Side-chain replacements in a minibinder for a DUF6265 protein

The starting design was a 91-residue minibinder modeled against a DUF6265 domain-containing protein from Cytophagaceae. The target sequence shown may be a single domain of that protein.

Target: MKKQIMIMSVCLLIAGASQAQVKEFAWLVGTWKIKDKMVFERWKPARDGKALEGFSFRIKGTDTVAMEQIRFIYEGNSFHYIPDLAGDQPPVDFKLTQHNAQGFVAENPQHDFPKVIRYKLIRKENADVIEASIEGDGKVIPYHFERVK

Starting design: EVYFPPGFSLAVKVEDPELGKLIEKALDVVYDAIAKGKSKKEIKKAIKALLKLGKKAAKKGNPKVVKKIVQYVKALLKNNGIDIDVDPDFN

The predicted pose of the binder on its target:
């Protein structure tokens, strides 16, 4: 009985592919709106199924203003949250230091601000919520996202 | 304190709340000009107004405000396919 349980546990650990591990964050997929603002974050699976792709934008009337792209990947035995503002700056790599089925914490202590990014999923009857924040140097800036559709 | 934009790789703090509100309004004019596909001249005018307020905020507290606004606006223009050169001395 102990050997069978241990063998099954090992098989489950070995079955962990990068595509399977990104599935832990499938709850992120969809469109999220900042409460009281026409500011959005849309997430979709990458075409290869090994990453999630985020895109932040603002709506002005019927028009869209693109803001920031984000890649969420599994690489080097870690998850990475990588925003890319696209200007003259390189992408900024935040390594996930904590994660579960309800959220994550991503850190880059070398970045000026923020140094920490947090997402916490809160499931609600009428719409899911993400309580997110950016943090650094004793400051916390909260964001309240509600799932659209 | 006022923070904008909510981009996860960049935020800027403005110590004066009234000046922070004016900066947010000026940035909204830039967003609107981009969204409406206004001319480069009109977009430059909106950016000049934003940067003038940013310079005022930098003198009142946060010396990094102008640099961060330039950084953000350059990215915003590039992400929306608009070829305008912006720097801290943009007037």
């Amino acid at each position: 009985m102990k050997k069978q349980i241990m063998i099954m546990s090992v098989c489950l650990l070995i079955a962990g592919a990068s595509q399977a591990q990104v599935k832990e964050f499938a709850w992120l997929v969809g469109t999220w709106k900042i409460k009281d603002k026409m500011v959005f974050e849309r997430w979709k699976p990458a075409r290869d199924g090994k990453a999630l792709e985020g895109f932040s934008f603002r709506i002005k009337g019927t028009d869209t203003v693109a803001m920031e792209q984000i890649r969420f990947i599994y690489e080097g035995n870690s998850f990475h949250y990588i925003p890319d503002l696209a200007g003259d700056q390189p992408p900024v790599d935040f390594k996930l230091t904590q994660h579960n089925a309800q959220g994550f914490v991503a850190e880059n202590p070398q970045h000026d601000f923020p140094k920490v990014i947090r997402y916490k999923l809160i499931r609600k009857e009428n719409a899911d919520v993400i309580e997110a924040s950016i943090e650094g140097d004793g400051k916390v800036i909260p964001y309240h996202f509600e799932r659209v559709k | 304190e006022v923070y904008f934009p909510p981009g996860f790789s960049l935020a800027v703090k403005v110590e004066d709340p009234e000046l922070g509100k004016l900066i947010e309004k000026a940035l909204d004019v830039v967003y609107d000009a981009i969204a409406k596909g206004k001319s480069k001249k009109e977009i430059k005018k909106a950016i000049k107004a934003l940067l003038k307020l940013g310079k005022k905020a930098a003198k009142k507290g946060n010396p990094k405000v102008v640099k961060k606004i330039v950084q953000y606006v350059k990215a915003l223009l590039k992400n929306n396919g608009i070829d305008i050169d912006v720097d801290p001395d943009f007037n």

The binder's N-terminal strand and loop lay along target K139, I141, Y143, M67, E68 and F113. Its first helix rested against target R58, K60 and V65. Its third helix formed salt bridges with target D112 and D88, and used N79 and N80 to hydrogen-bond to the target backbone at M67 and A66.

All structures and binding effects here were computed, and none was tested by experiment. Each trial modified the best design so far, called the reference, and was compared with it.

Trial 1. With A to V at position 35, in the first helix, the binder was predicted to bind much more weakly. Binder A35 had packed against target K60, and the variant had no reliable pose. Valine is bulkier, branches close to the backbone and suits helices less well, so it may have disturbed a snug fit. The starting design remained the reference.

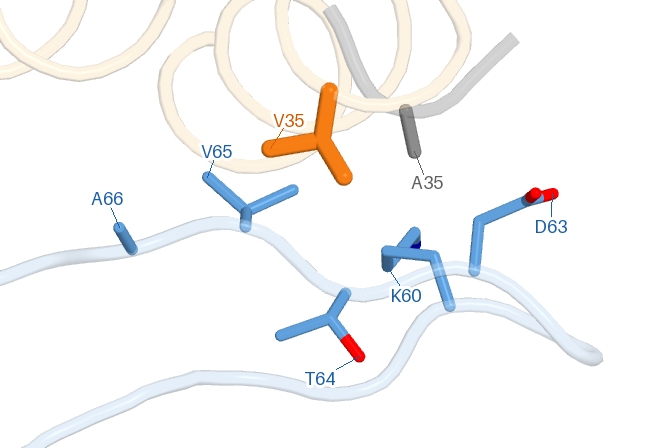
A to V at position 35, laid onto the earlier pose near target K60, D63 and V65, with the old side chain gray, the new one orange and target residues blue. Here and below, any dashes link polar atoms that lie close in one sampled model; the discussion ignores those that don't recur across predictions.

Trial 2. E to R at position 1, the N-terminus, gave a design predicted to bind more weakly. Binder E1 had formed a salt bridge with target K139, whereas arginine found no lasting partner. The charge reversal plausibly turned attraction into repulsion, and it was not kept.

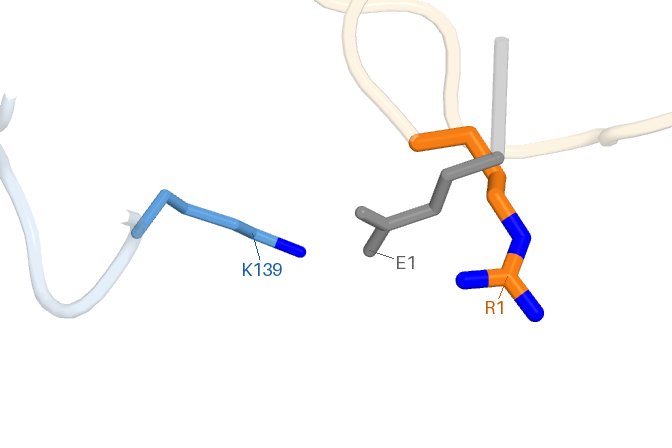
E to R at position 1, with target K139.

Trial 3. E to S at position 1 was combined with A to F at position 35, and the pair was predicted to bind much more weakly. No dependable pose emerged. Serine could not supply the charge that had paired with target K139, and a phenyl ring may have crowded target K60. The latter would agree with trial 1, but the effects could not be separated. Both were discarded.

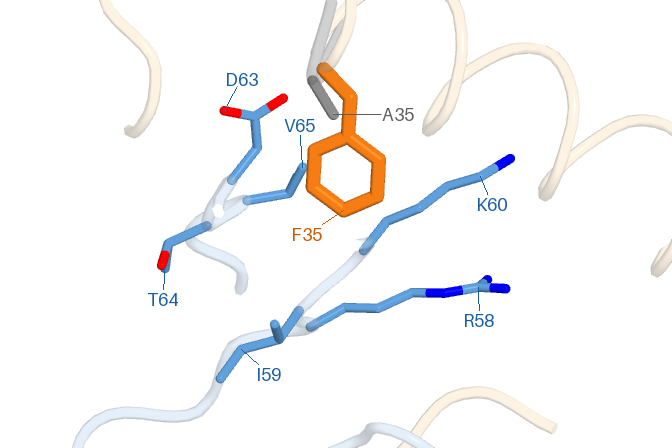
A to F at position 35, with target R58, K60, D63 and V65.

Trial 4. A variant with A to I at loop position 11 and N to A at position 79, in the third helix, was predicted to bind far more weakly. Its placement was uncertain. Binder A11 had packed on target F113, where isoleucine would need more room. Binder N79 had touched target A66 and hydrogen-bonded to the backbone of M67, a bond that a methyl side chain cannot make. Either could have mattered, and neither was retained.

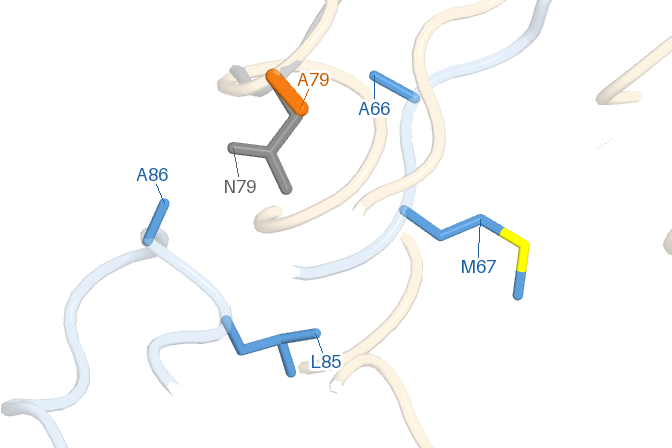
N to A at position 79, laid onto the earlier pose near target A66, M67, L85 and A86.

Trial 5. Together, Y to F at position 3, in the first strand, and A to E at position 35 were predicted to make the design bind more weakly. Binder F3 packed on target I141 as tyrosine had. Binder E35 still touched target K60 but brought its negative charge close to target D63, and binder I34 lost contact with target V65. Repulsion and crowding at 35 seemed the likelier cause, though this was not isolated. The reference stood.

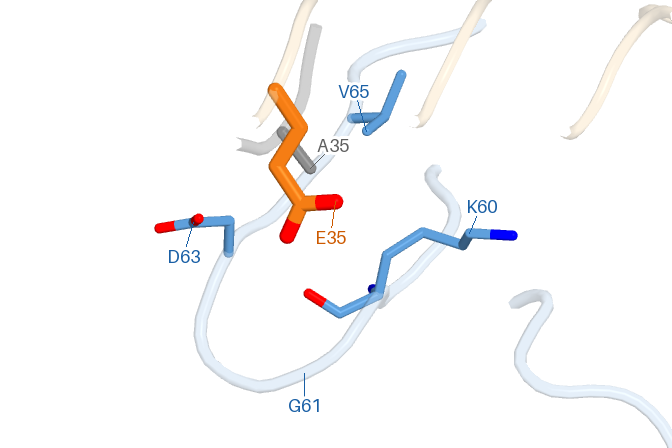
A to E at position 35, with target K60, D63 and V65.

Trial 6. K to R at position 64, in the third helix, was predicted to bind about as tightly as the reference. The lysine's salt bridge with target D112 gave way to simple packing by arginine. Keeping a positive charge near this acidic loop may have been enough, especially with binder K68 also paired with it. Lysine stayed.

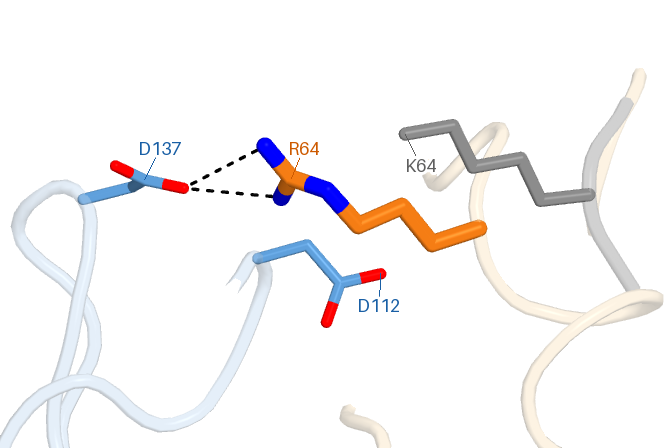
K to R at position 64, with target D112 and D137.

Trial 7. With P to R at loop position 6 and N to K at position 80, in the third helix, the binder was predicted to bind more weakly. The model could not place it with confidence. Binder P6 had packed on target Y143, while N80 had packed on target V65 and A66 and hydrogen-bonded to the A66 backbone. Losing proline's rigidity or asparagine's short polar reach could each have been responsible. The pair was dropped.

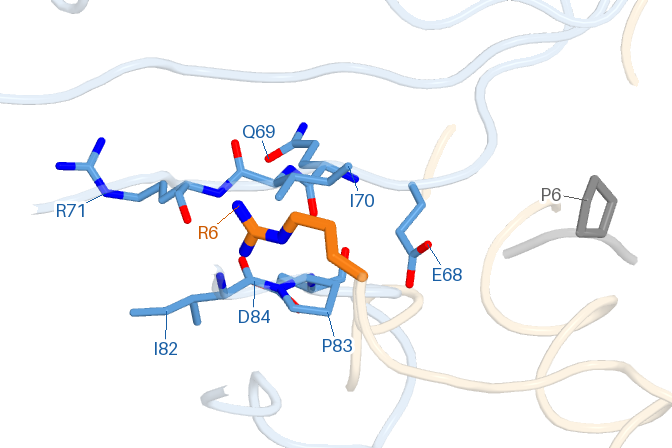
P to R at position 6, laid onto the earlier pose near target E68, R71, P83 and D84.

Trial 8. F to K at position 8, in the N-terminal loop, was predicted to make the design bind more tightly. Binder F8 had only a backbone hydrogen bond to target E68. The lysine formed a salt bridge with target E41, hydrogen-bonded to Y119, and packed on Y119, I134 and Y143. Lysine combines a hydrocarbon stem with a charged tip, which probably suited a hydrophobic site with an acid within reach. Although binder P6 lost its packing on target Y143, this variant became the reference.

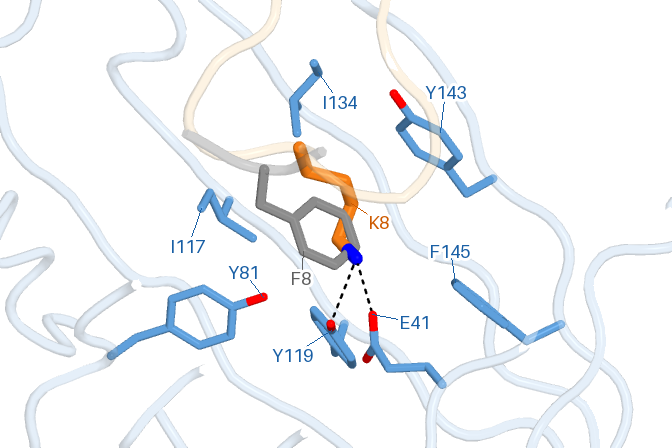
F to K at position 8, with target E41, Y119, I134 and Y143.

Trial 9. K to L at position 8, made alongside N to Y at position 79, left the design predicted to bind much more weakly. Leucine kept the packing on target Y119, I134 and Y143 but lost the polar bonds to E41 and Y119. Binder Y79 spread over target A66 through Q69 and traded the hydrogen bond to the target M67 backbone for one to that of D84. Added packing apparently did not compensate for the lost polar pairings, though each replacement's share was unknown. Neither was carried forward.

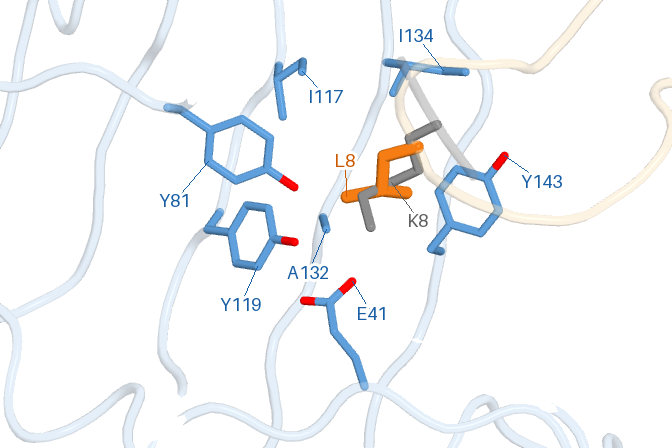
K to L at position 8, with target E41, Y119, I134 and Y143.

Trial 10. After G to K at position 37, in the loop following the first helix, the design was predicted to bind much as before. Neither residue made steady contact with the target. The salt bridge between binder D32 and target K60 disappeared without evident cost, suggesting that it was dispensable. Glycine was retained.

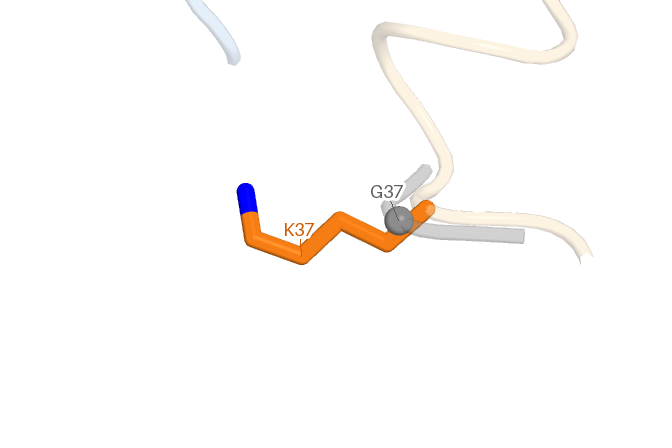
G to K at position 37, with no target residue close enough to draw.

Trial 11. The combination of Y to W at position 31, in the first helix, and N to F at position 80 was predicted to bind far more weakly. No trustworthy pose was found. Binder Y31 had packed on target R58 and K60, where tryptophan may have been too large. Phenylalanine at 80 added bulk and could not hydrogen-bond through its side chain to the target A66 backbone. Neither effect was isolated, and the reference was unchanged.

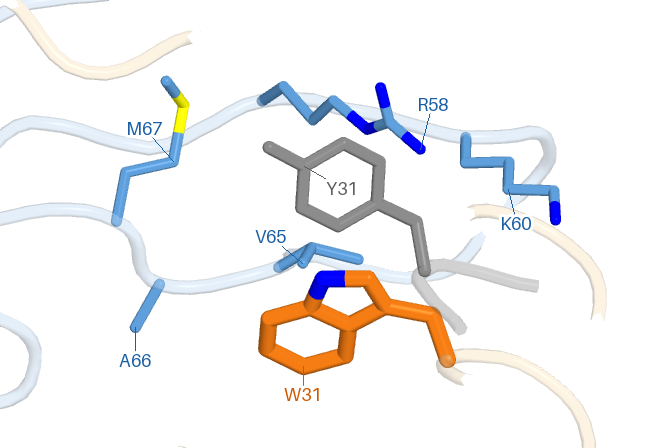
Y to W at position 31, with target R58, K60 and V65.

Trial 12. P to A at position 5 and P to K at position 6 gave a binder predicted to bind much more weakly. These loop prolines had made little contact in the reference. Binder A5 only brushed target E68 and L85, but K6 reached target E41, Y119, I134 and Y143, the site used by binder K8, which lost its packing on Y143. The lysines may have competed for one site, or removing both prolines may have loosened the loop. Both replacements were set aside.

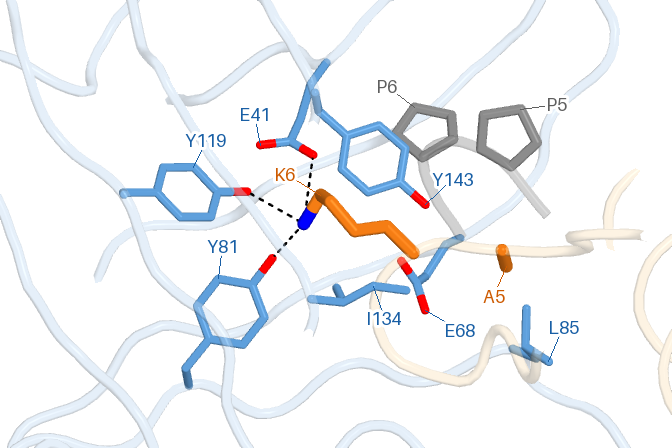
P to A at position 5 and P to K at position 6, with target E41, E68, L85, Y119 and Y143.

Trial 13. With L to A at position 27, in the first helix, the design was predicted to bind much more weakly. Neither side chain touched the target steadily, so direct contacts did not explain the result. Nearby, binder D28 switched from target K60 to R58, and binder I34 lost target V65. Leucine may have supported the helix from within the binder, and it was kept.

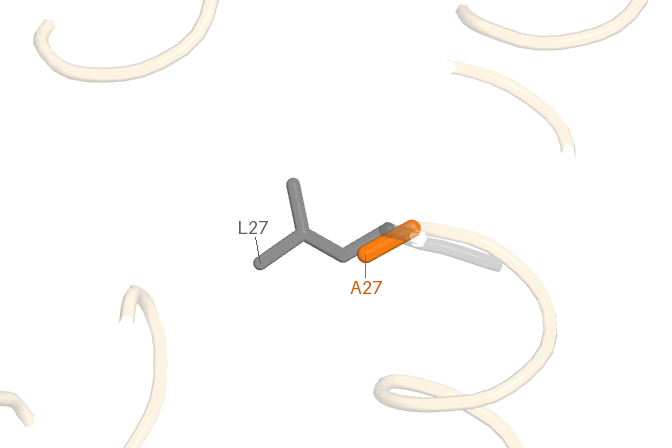
L to A at position 27, with no target residue near enough to show.

Trial 14. Y to Q at position 31 was paired with Q to P at position 71, in the third helix, and the result was predicted to bind far more weakly. Binder Q31 kept the tyrosine's packing partners and added a hydrogen bond to target R58, yet binder I34 left target V65. Binder P71 still packed on target Q89 but lost glutamine's hydrogen bond to it. Proline can disrupt a helix, so the loss could not be assigned to the missing aromatic ring alone. The reference held.

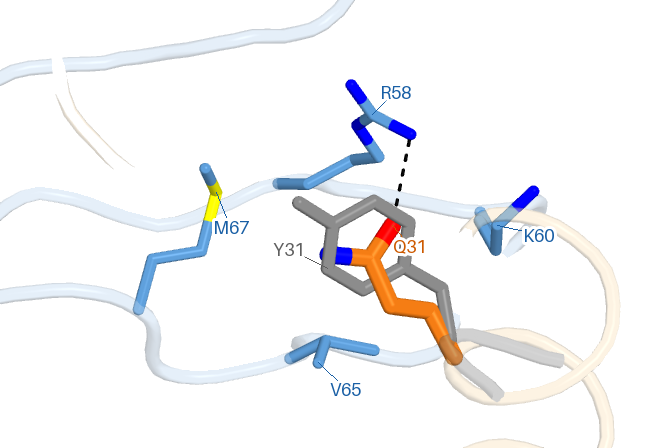
Y to Q at position 31, with target R58, K60 and V65.

Trial 15. P to V at position 5, on its own, was predicted to bind about as tightly as the reference. Proline had no steady contact, and valine only grazed target I134, I141 and Y143. Binder S9 gained hydrogen bonds to target Q89 and H111, while binder E1 lost its salt bridge with target K139 and binder K8 its hydrogen bond to target Y119. Gains and losses may have canceled, and the replacement was not adopted here.

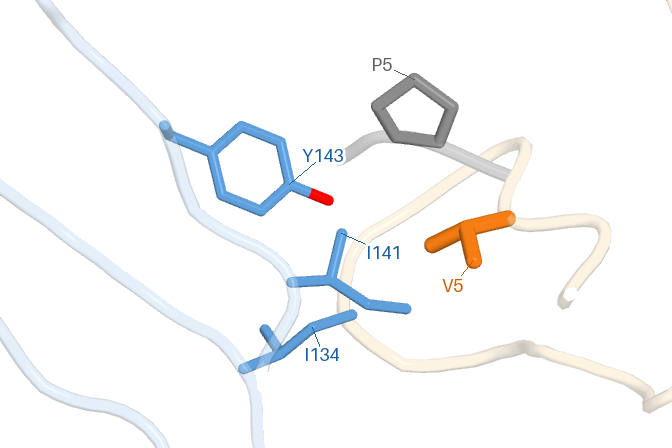
P to V at position 5, with the old binder laid onto the new pose beside target I134, I141 and Y143.

Trial 16. A design carrying K to R at position 13, in the second strand, and Y to A at position 31 was predicted to bind much more weakly. Binder K13 had lain near the like-charged target K139, and arginine packed on it while remaining positive. Binder A31 scarcely reached target R58 and V65, and binder D28, D32 and I34 lost their interactions with target K60 or V65. Losing the ring that lay against the basic side chains was the more plausible cause, though unproven. Both were left behind.

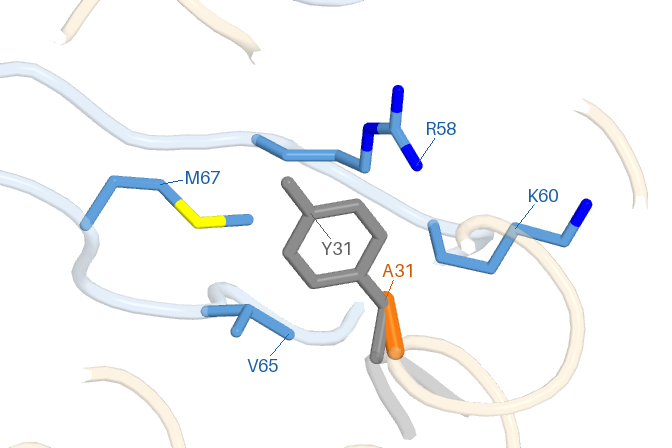
Y to A at position 31, with target R58, K60 and V65.

Trial 17. With P to V at position 5 and V to I at position 70, in the third helix, the binder was predicted to bind with little change in strength. Binder V5 again lightly touched target I134, I141 and Y143, and position 70 had no steady contact before or after. Compared with trial 15, isoleucine appeared to add nothing. The reference stayed the same.

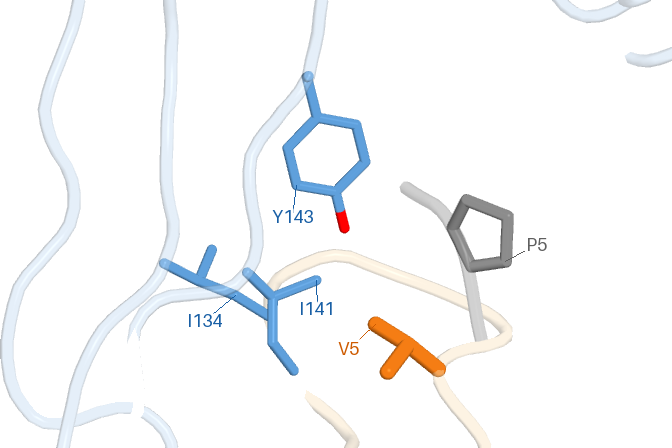
P to V at position 5, with the old binder superimposed on the new pose near target I134, I141 and Y143.

Trial 18. P to V at position 5 together with G to S at loop position 7 was predicted to make the design bind more tightly. Binder V5 made the same faint contacts, and S7 brushed target L85 as well as E68, which glycine had barely reached. Binder S9 gained a backbone hydrogen bond to target H111, and binder Y72 and A75 packed on target L85. These gains had also appeared in variants that did not improve, so they explained little. Since valine alone had been neutral, serine probably made the difference in this setting, perhaps by restraining the loop. Both replacements entered the reference.

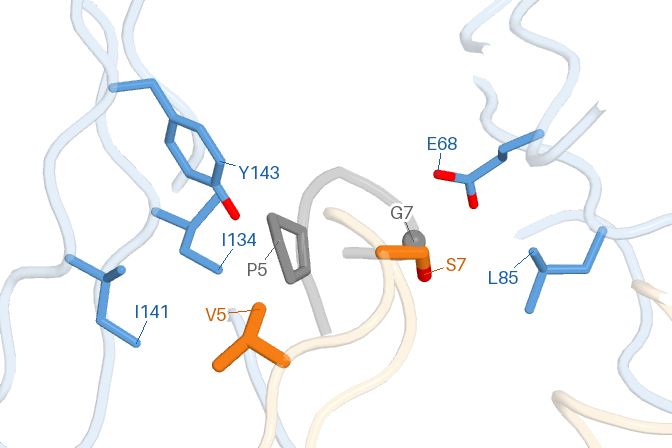
P to V at position 5 and G to S at position 7, with the old binder laid onto the new pose beside target E68, L85, I134, I141 and Y143.

Trial 19. S to G at position 9, in the same loop, yielded a binder predicted to bind more weakly. Binder S9 had hydrogen-bonded to target E68 and Q89, packed on P83 and made a backbone hydrogen bond to H111. Glycine kept only glancing contacts, and a new hydrogen bond from binder S7 to target E68 did not make up for it. The lost hydroxyl and greater flexibility probably both counted. Serine stayed.

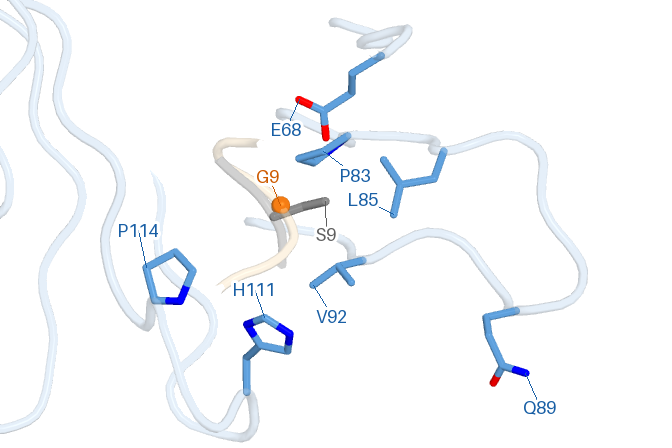
S to G at position 9, with target E68, P83, Q89 and H111.

The best design overall came from trial 18 and carried P to V at position 5, G to S at position 7 and F to K at position 8. It had a confidently modeled interface and was predicted to bind much more tightly than the starting design.

Final design: EVYFVPSKSLAVKVEDPELGKLIEKALDVVYDAIAKGKSKKEIKKAIKALLKLGKKAAKKGNPKVVKKIVQYVKALLKNNGIDIDVDPDFN

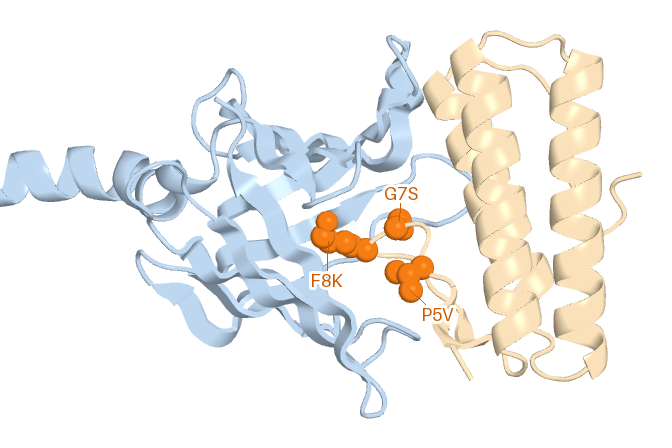
The whole final complex, with the target pale blue, the binder pale orange and the side chains that differ from the start as orange spheres.

For this target, the predictions favored a binder loop with lysine at 8, reaching target E41 across I134, Y143 and F145, and serine at 9, hydrogen-bonding to target E68 and Q89. Serine at 7 helped in the presence of valine at 5. Beside the loop, an aromatic residue at 3 lay on target F113, K139 and I141, while binder L10 and A11 packed on target L85 and F113.

In the first helix, the models favored a small alanine at 35 against target K60 and leucine at 27, apparently as internal support. Binder D28 paired with target K60, Y31 lay on target R58, and I34 on target V65. In the third, binder K64, K68 and K74 met the acidic target D112 and D88, binder Y72 and A75 covered target L85, and asparagines at 79 and 80 bonded to the target backbone. Every variant altering 31, 79 or 80 was predicted to bind more weakly, although each carried another replacement too.

The predictions argued against larger side chains at 35, arginine at 1 near target K139, glycine at 9 and a smaller side chain at 27. Less certainly, they disfavored an uncharged residue at 8 or a second lysine competing for its site.